# Designing a nanobody against an Emiliania huxleyi receptor L-domain protein

The target is a Receptor L-domain domain-containing protein from Emiliania huxleyi, possibly just one domain of it.

Target sequence: MQVRGNTNLASLAMPNLSDLYGYIDVHNNAKLASLTMNNLFLVDGGIISVLDNPNLASLTMPSLGGGSWWNIIVDPKPATCNVGLYTC

Starting nanobody, numbered sequentially along the chain: EVQLVESGGGLVQPGGSLRLSCTASGMVSNIQAMGWYRQAPGNQRELAATIRVGKPTRYADSVKGRFTISRDKNTVYLQMNSLKPEDTAVYYCHLLQRISPDYREHYWGQGTQVTVSS

Predicted starting complex, target first:
Amino acid sequence: MQVRGNTNLASLAMPNLSDLYGYIDVHNNAKLASLTMNNLFLVDGGIISVLDNPNLASLTMPSLGGGSWWNIIVDPKPATCNVGLYTC
Amino acid sequence: EVQLVESGGGLVQPGGSLRLSCTASGMVSNIQAMGWYRQAPGNQRELAATIRVGKPTRYADSVKGRFTISRDKNTVYLQMNSLKPEDTAVYYCHLLQRISPDYREHYWGQGTQVTVSS
């Protein structure tokens, strides 16, 4: 799933996403301030990439448990980055 | 205020079996997942197996067919058969519970060592 180059998107929530077997790419969204995935637990064989969102203030994935083959990359790091036991 | 107490680790020869158990106690009310993660020296902690409410049981590909996870109320078990040297790791019990609609907490045991060596 890709969320790229949106000039007016201010927030993104995926409240029903629990299992990721691919990638999430949230890149270059100029006004994006908040990204929330409250039920995301399993990330397996995938990458969460949150890059170049200059106004991102909050990234929240409180259920994140990871998987066998996964990674998360966040740059720049928002002031609030709650990714469970992992670091942004 | 949640405590996870693990047992069942040890030293075993290749091809052997071990059974891990973990009991959650204290403020346990809304369990979303219970499972086992493992960490070998020099590696990051990885998921081995997990039971989730309303979801299929998940195993790491490296343990499928050899490990079986089961849960009875606040206790989770990991039956580990056909153990290999690469299964050598500290095994951590994991609990995810929902505290509120927007808040979850992760809890970990202290870990139990599993060593597979001839």

All structures here are predictions, and every verdict on binding is computed from them rather than measured.

## The arginines of CDR3 and CDR2

The starting nanobody is the template, the best design so far, on which each replacement is made. Design 1 changes R to K at position 104 in CDR3, where the arginine packs against target N38, P62 and S63 and hydrogen bonds to N39 and S63. The replacement is predicted to weaken binding, and no reliable complex emerges. Lysine keeps the charge but may fit this polar patch less well than the broad guanidinium group.

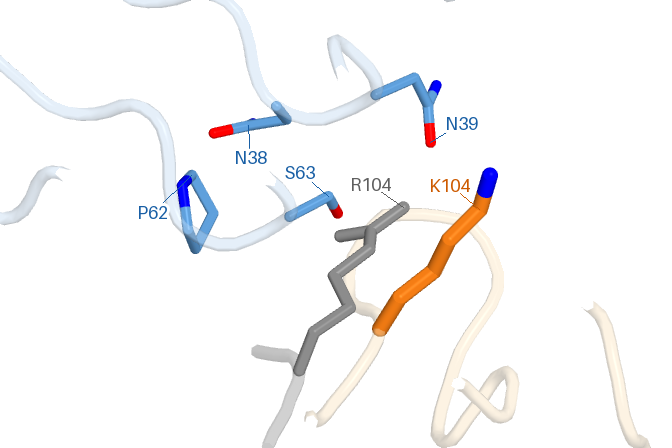
R to K at position 104 beside target N38, N39, P62 and S63, with the old side chain gray, the new one orange and target residues blue. The close-ups each come from a single predicted structure, whose polar contacts are dashed; only those that persist from model to model count as bonds in the text.

Design 2 changes R to H at position 52 in CDR2. This arginine forms a salt bridge with target D19 and lies against target F41. Binding is predicted to weaken, and the nanobody's placement is uncertain. Histidine, shorter and mostly uncharged, is probably a poor partner for the aspartate.

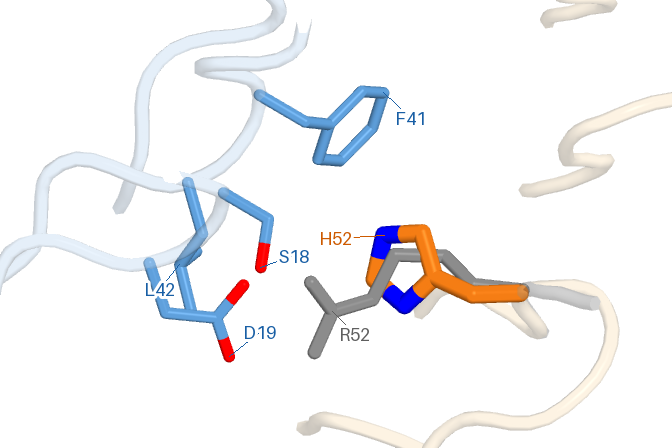
R to H at position 52, laid onto the template's pose near target D19 and F41.

Design 3 combines T to V at position 50 with R to T at position 52. Both original CDR2 residues touch target F41, and R52 also pairs with target D19. Together they are predicted to weaken binding, with no dependable docking. Losing the salt bridge is a plausible cause, but the effects of the replacements cannot be separated.

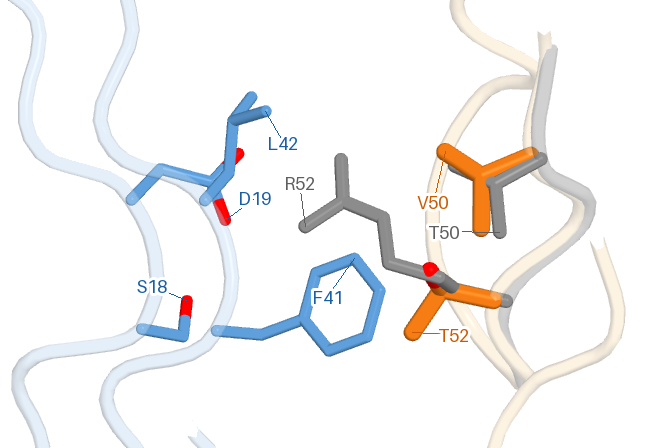
T to V at position 50 and R to T at position 52, laid onto the template's pose near target D19 and F41.

## Contacts near target P62 and S63

Design 4 changes H to L at position 106 in CDR3. The histidine hydrogen bonds to the backbone of target P62 and rests on target S63 and L85. The prediction is weaker binding, without a well-defined complex. Leucine could suit the nonpolar L85, but its side chain cannot supply the hydrogen bond, which may explain the loss.

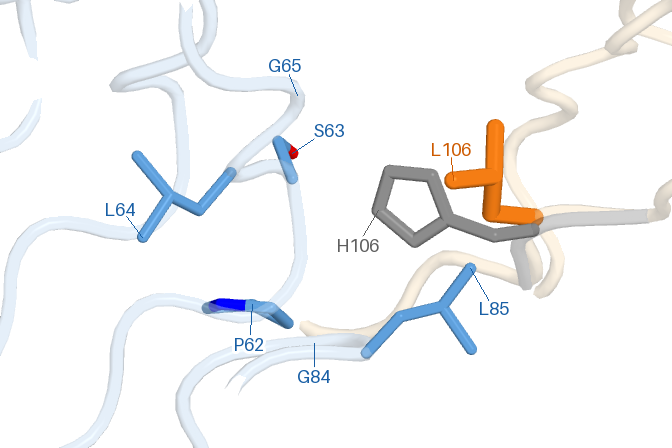
H to L at position 106, laid onto the template's pose near target P62, S63 and L85.

Design 5 changes R to P at position 104, removing the side chain that touches target N38, N39, P62 and S63. This is predicted to strengthen binding, and it becomes the template.

P104 packs against target P62. Binder R98 gains a hydrogen bond to target N39, and binder L47 a backbone hydrogen bond to target G67, while binder D102 loses its bond to N38 and L96 its contact with S63. R104's hydrogen bonds are evidently dispensable. Proline restricts the backbone and may hold CDR3 in a useful shape, an advantage lysine would not offer.

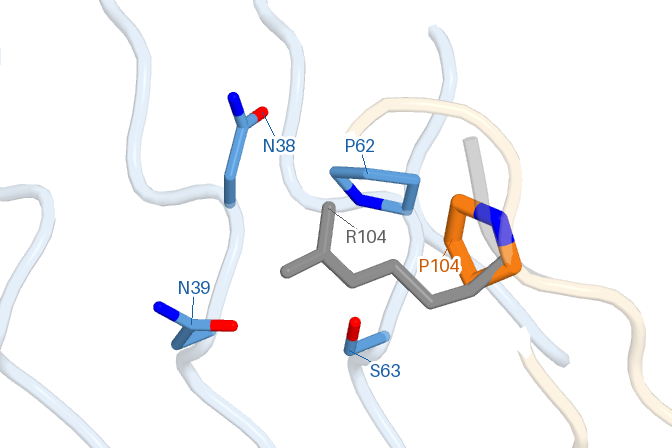
R to P at position 104 beside target N38, N39, P62 and S63.

## CDR2 from target S18 to D44

Design 6 changes R to N at position 52, the partner of target D19 and F41. It is predicted to weaken binding greatly, and the model finds no convincing arrangement. Asparagine is polar, but probably too short to span these residues, and it has no charge to offer D19.

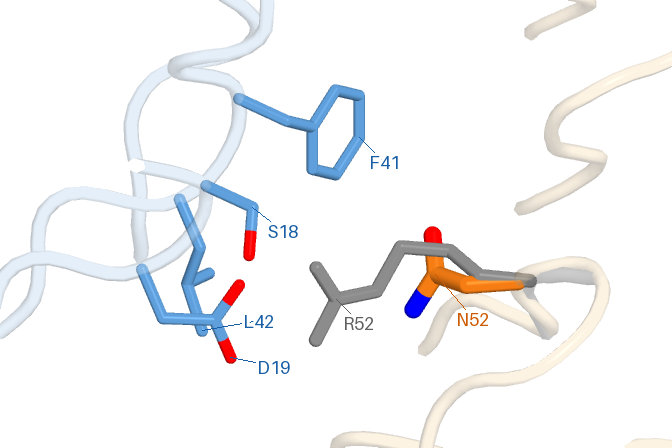
R to N at position 52, laid onto the template's pose near target D19 and F41.

Design 7 changes K to F at position 55 and R to W at position 58, both in CDR2. K55 hydrogen bonds to target S18, while R58 touches target L42 and forms a salt bridge with D44. The pair is predicted to strengthen binding greatly, and both replacements enter the template.

F55 packs against S18. W58 spreads over target L42, D44, G67 and S68 and hydrogen bonds to D44. Binder L47 trades its contacts with G67 for one with target F41, and the backbone of binder D61 bonds to S68. The aromatic rings probably cover the surface more effectively, with tryptophan's NH still satisfying the aspartate. Neither replacement is tested alone, so the credit belongs to the pair.

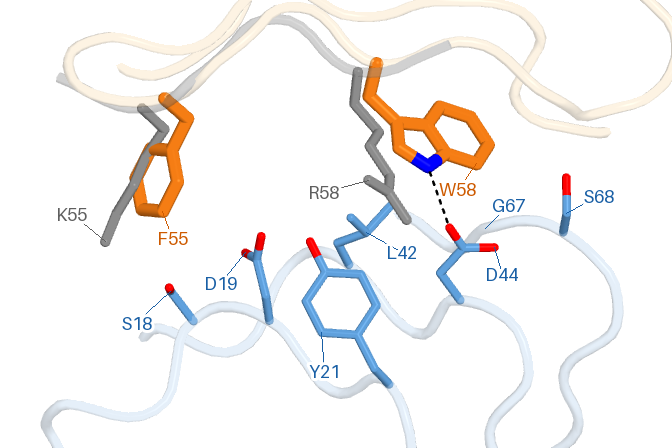
K to F at position 55 and R to W at position 58 beside target S18, L42, D44, G67 and S68.

## The surface around target F41

Design 8 changes L to I at position 96, a CDR3 residue that rests on target F41. The predicted effect is to weaken binding. I96 still touches F41 and binder D61 gains packing on target S68, but binder A33 leaves F41 and P104 leaves target P62 and S63. Isoleucine branches next to the backbone, which may nudge the loop out of position.

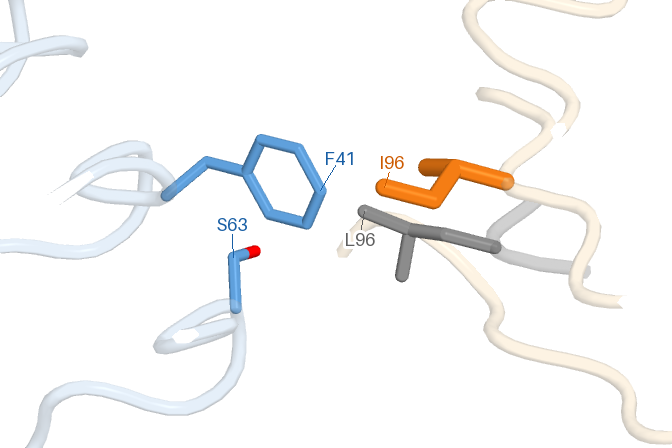
L to I at position 96 beside target F41 and S63.

Design 9 changes T to F at position 50, another neighbor of target F41. Binding is predicted to weaken sharply. F50 reaches both F41 and target L42, yet binder F55 loses target S18 and P104 loses target S63. The ring may be too bulky for this central site, prying other parts of the interface apart.

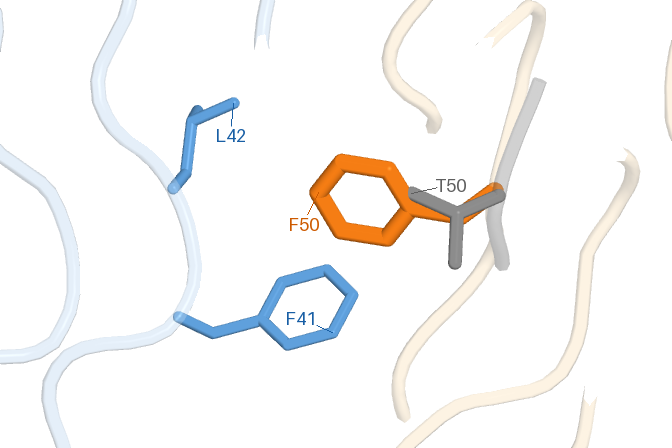
T to F at position 50 beside target F41 and L42.

Design 10 changes R to K at position 52, where arginine contacts target D19 and F41. This is predicted to weaken binding substantially.

K52 keeps the salt bridge and adds a hydrogen bond to target S18, but no longer packs on F41. Binder L47 also loses F41 and F55 loses S18, while H106 gains contacts with F41 and the backbone of target S63. Charge alone is therefore not enough. Arginine's flat guanidinium group probably helps by lying against the aromatic ring while pairing with the aspartate.

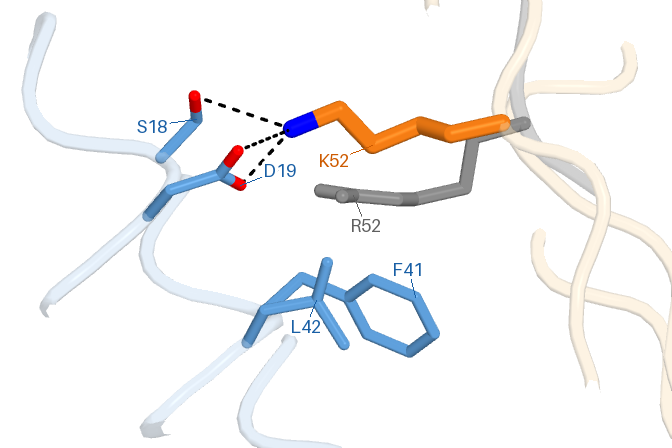
R to K at position 52 beside target S18, D19 and F41.

Design 11 changes R to L at position 52, placing a hydrocarbon side chain by target D19 and F41. The model predicts that binding weakens greatly and gives no trustworthy complex. Leucine might suit F41, but it leaves D19 without its partner. Taken with lysine, this suggests that the site needs both arginine's charge and its shape.

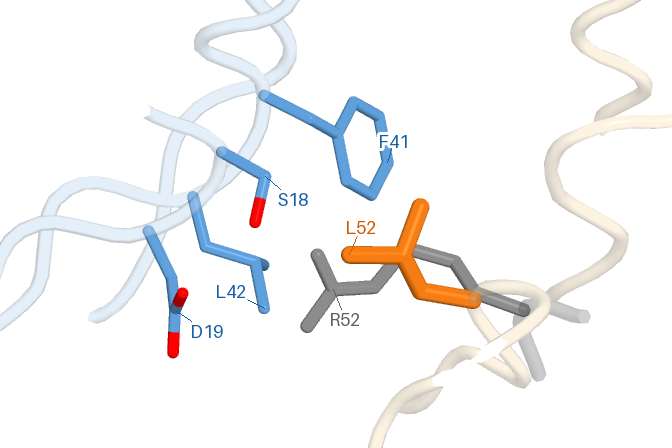
R to L at position 52 beside target D19 and F41.

Design 12 changes T to L at position 50, where threonine touches target F41. Predicted binding is essentially unchanged, so the template keeps threonine. L50 packs on F41 and binder H94 gains target L85, but binder L47 and R52 lose their packing on F41, and Y37 its packing on target G65. The site seems to accommodate leucine more readily than phenylalanine, though with no net benefit.

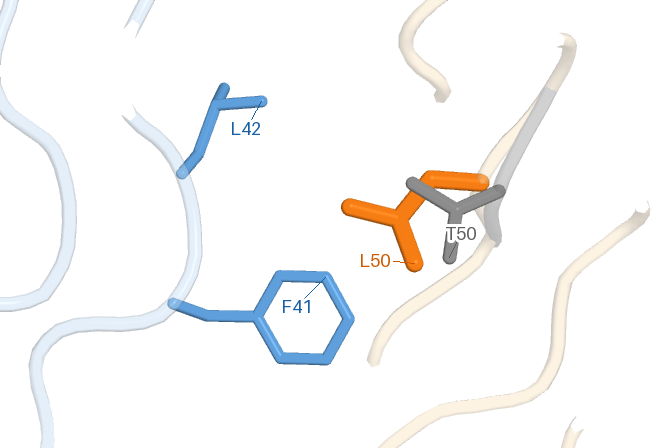
T to L at position 50 beside target F41 and L42.

## CDR3 from target N39 to L85

Design 13 changes R to Y at position 98 in CDR3. The arginine hydrogen bonds to target N39 and S63 and to the backbone of N38. Binding is predicted to stay about the same, and the template retains arginine. Y98 keeps only the bond to N39, and binder A33 loses target F41. The contacts do not explain why these losses cost so little.

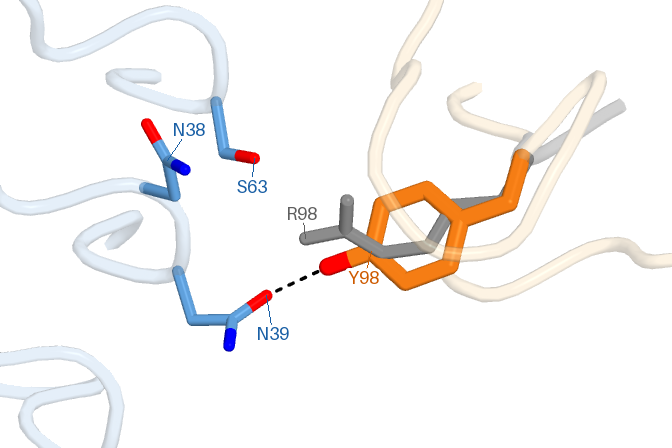
R to Y at position 98 beside target N38, N39 and S63.

Design 14 changes H to Y at position 106, where histidine bonds to the backbone of target P62 and packs on S63 and L85. The replacement is predicted to weaken binding severely. Y106 keeps that packing but bonds instead to the backbone of target S63 and L64, and binder P104 loses S63. The longer side chain may displace the loop. Like leucine, it fails to reproduce the bond to P62.

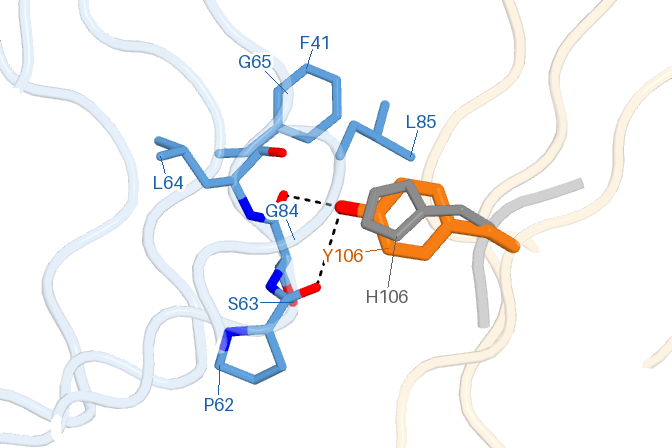
H to Y at position 106 beside target P62, S63, L64 and L85.

Design 15 combines A to Y at position 33 in CDR1 with H to L at position 106. A33 touches target F41, and H106 contacts target P62, S63 and L85. The combination is predicted to weaken binding greatly.

Y33 packs on F41, but binder H94 and L96 lose it. L106 only grazes P62, and binder P104 loses S63. Tyrosine may crowd its neighbors, although its share is uncertain because L106 alone is already unfavorable in an earlier template.

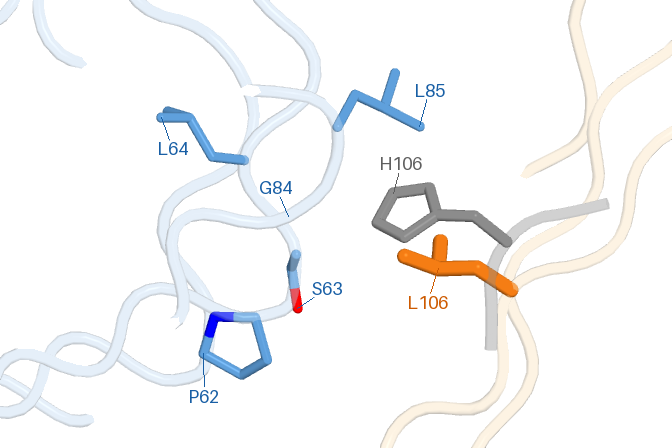
H to L at position 106 beside target P62, S63 and L85.

Design 16 changes L to M at position 96, where leucine packs on target F41. It is predicted to strengthen binding and becomes the template. M96 touches both F41 and target S63. Binder H94 moves from F41 to target L85, and L47 loses F41. The flexible, unbranched methionine can probably reach between F41 and S63 more easily than leucine or isoleucine.

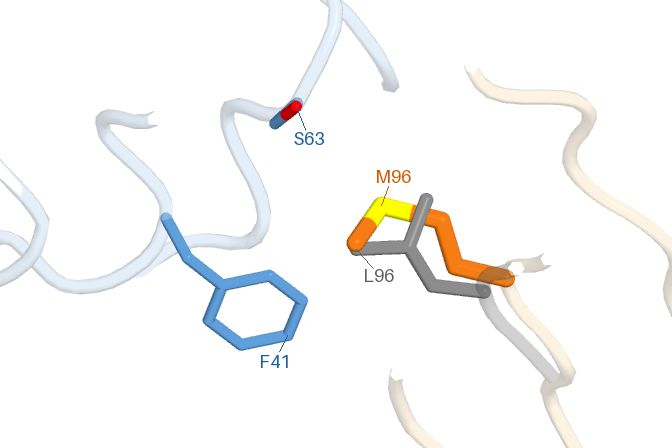
L to M at position 96 beside target F41 and S63.

## The complete interface

Design 16 is the best overall. It carries K to F at position 55, R to W at position 58, L to M at position 96 and R to P at position 104. Its interface is modelled with confidence, and it is predicted to bind far more strongly than the starting nanobody.

Final sequence: EVQLVESGGGLVQPGGSLRLSCTASGMVSNIQAMGWYRQAPGNQRELAATIRVGFPTWYADSVKGRFTISRDKNTVYLQMNSLKPEDTAVYYCHLMQRISPDYPEHYWGQGTQVTVSS

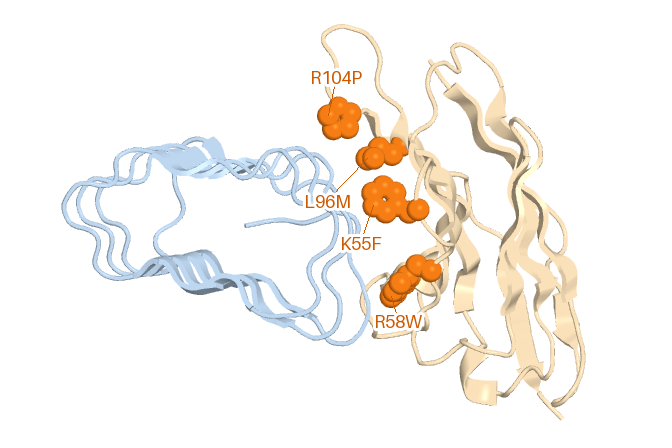
The final complex, with the target pale blue, the binder pale orange and the side chains that differ from the start as orange spheres.

## What the target wants from a binder

The predictions favor a close but uncrowded fit around target F41, supplied by binder A33, T50, R52 and M96. Position 52 calls for arginine, which serves both D19 and F41, and every alternative tried is unfavorable, even lysine. Position 50 accepts threonine or leucine but not bulky phenylalanine. Position 96 does best with flexible methionine and worse with isoleucine.

Further along CDR2, the predictions favor the aromatic pair F55 and W58, covering target S18 and D19 on one side and L42, D44 and G67 on the other. In CDR3 they favor proline at 104 against target P62 and S63, and histidine at 106 to bond with the P62 backbone. Position 98 tolerates arginine or tyrosine, either of which bonds to target N39. Framework Y37 and W108 of the binder, never varied, join H94 and H106 around target L85.

The changes to avoid are replacing R52 or H106, putting lysine at 104, and adding a large ring at 50. A new contact is a poor guide on its own, because it can come at the expense of packing elsewhere in the modelled interface.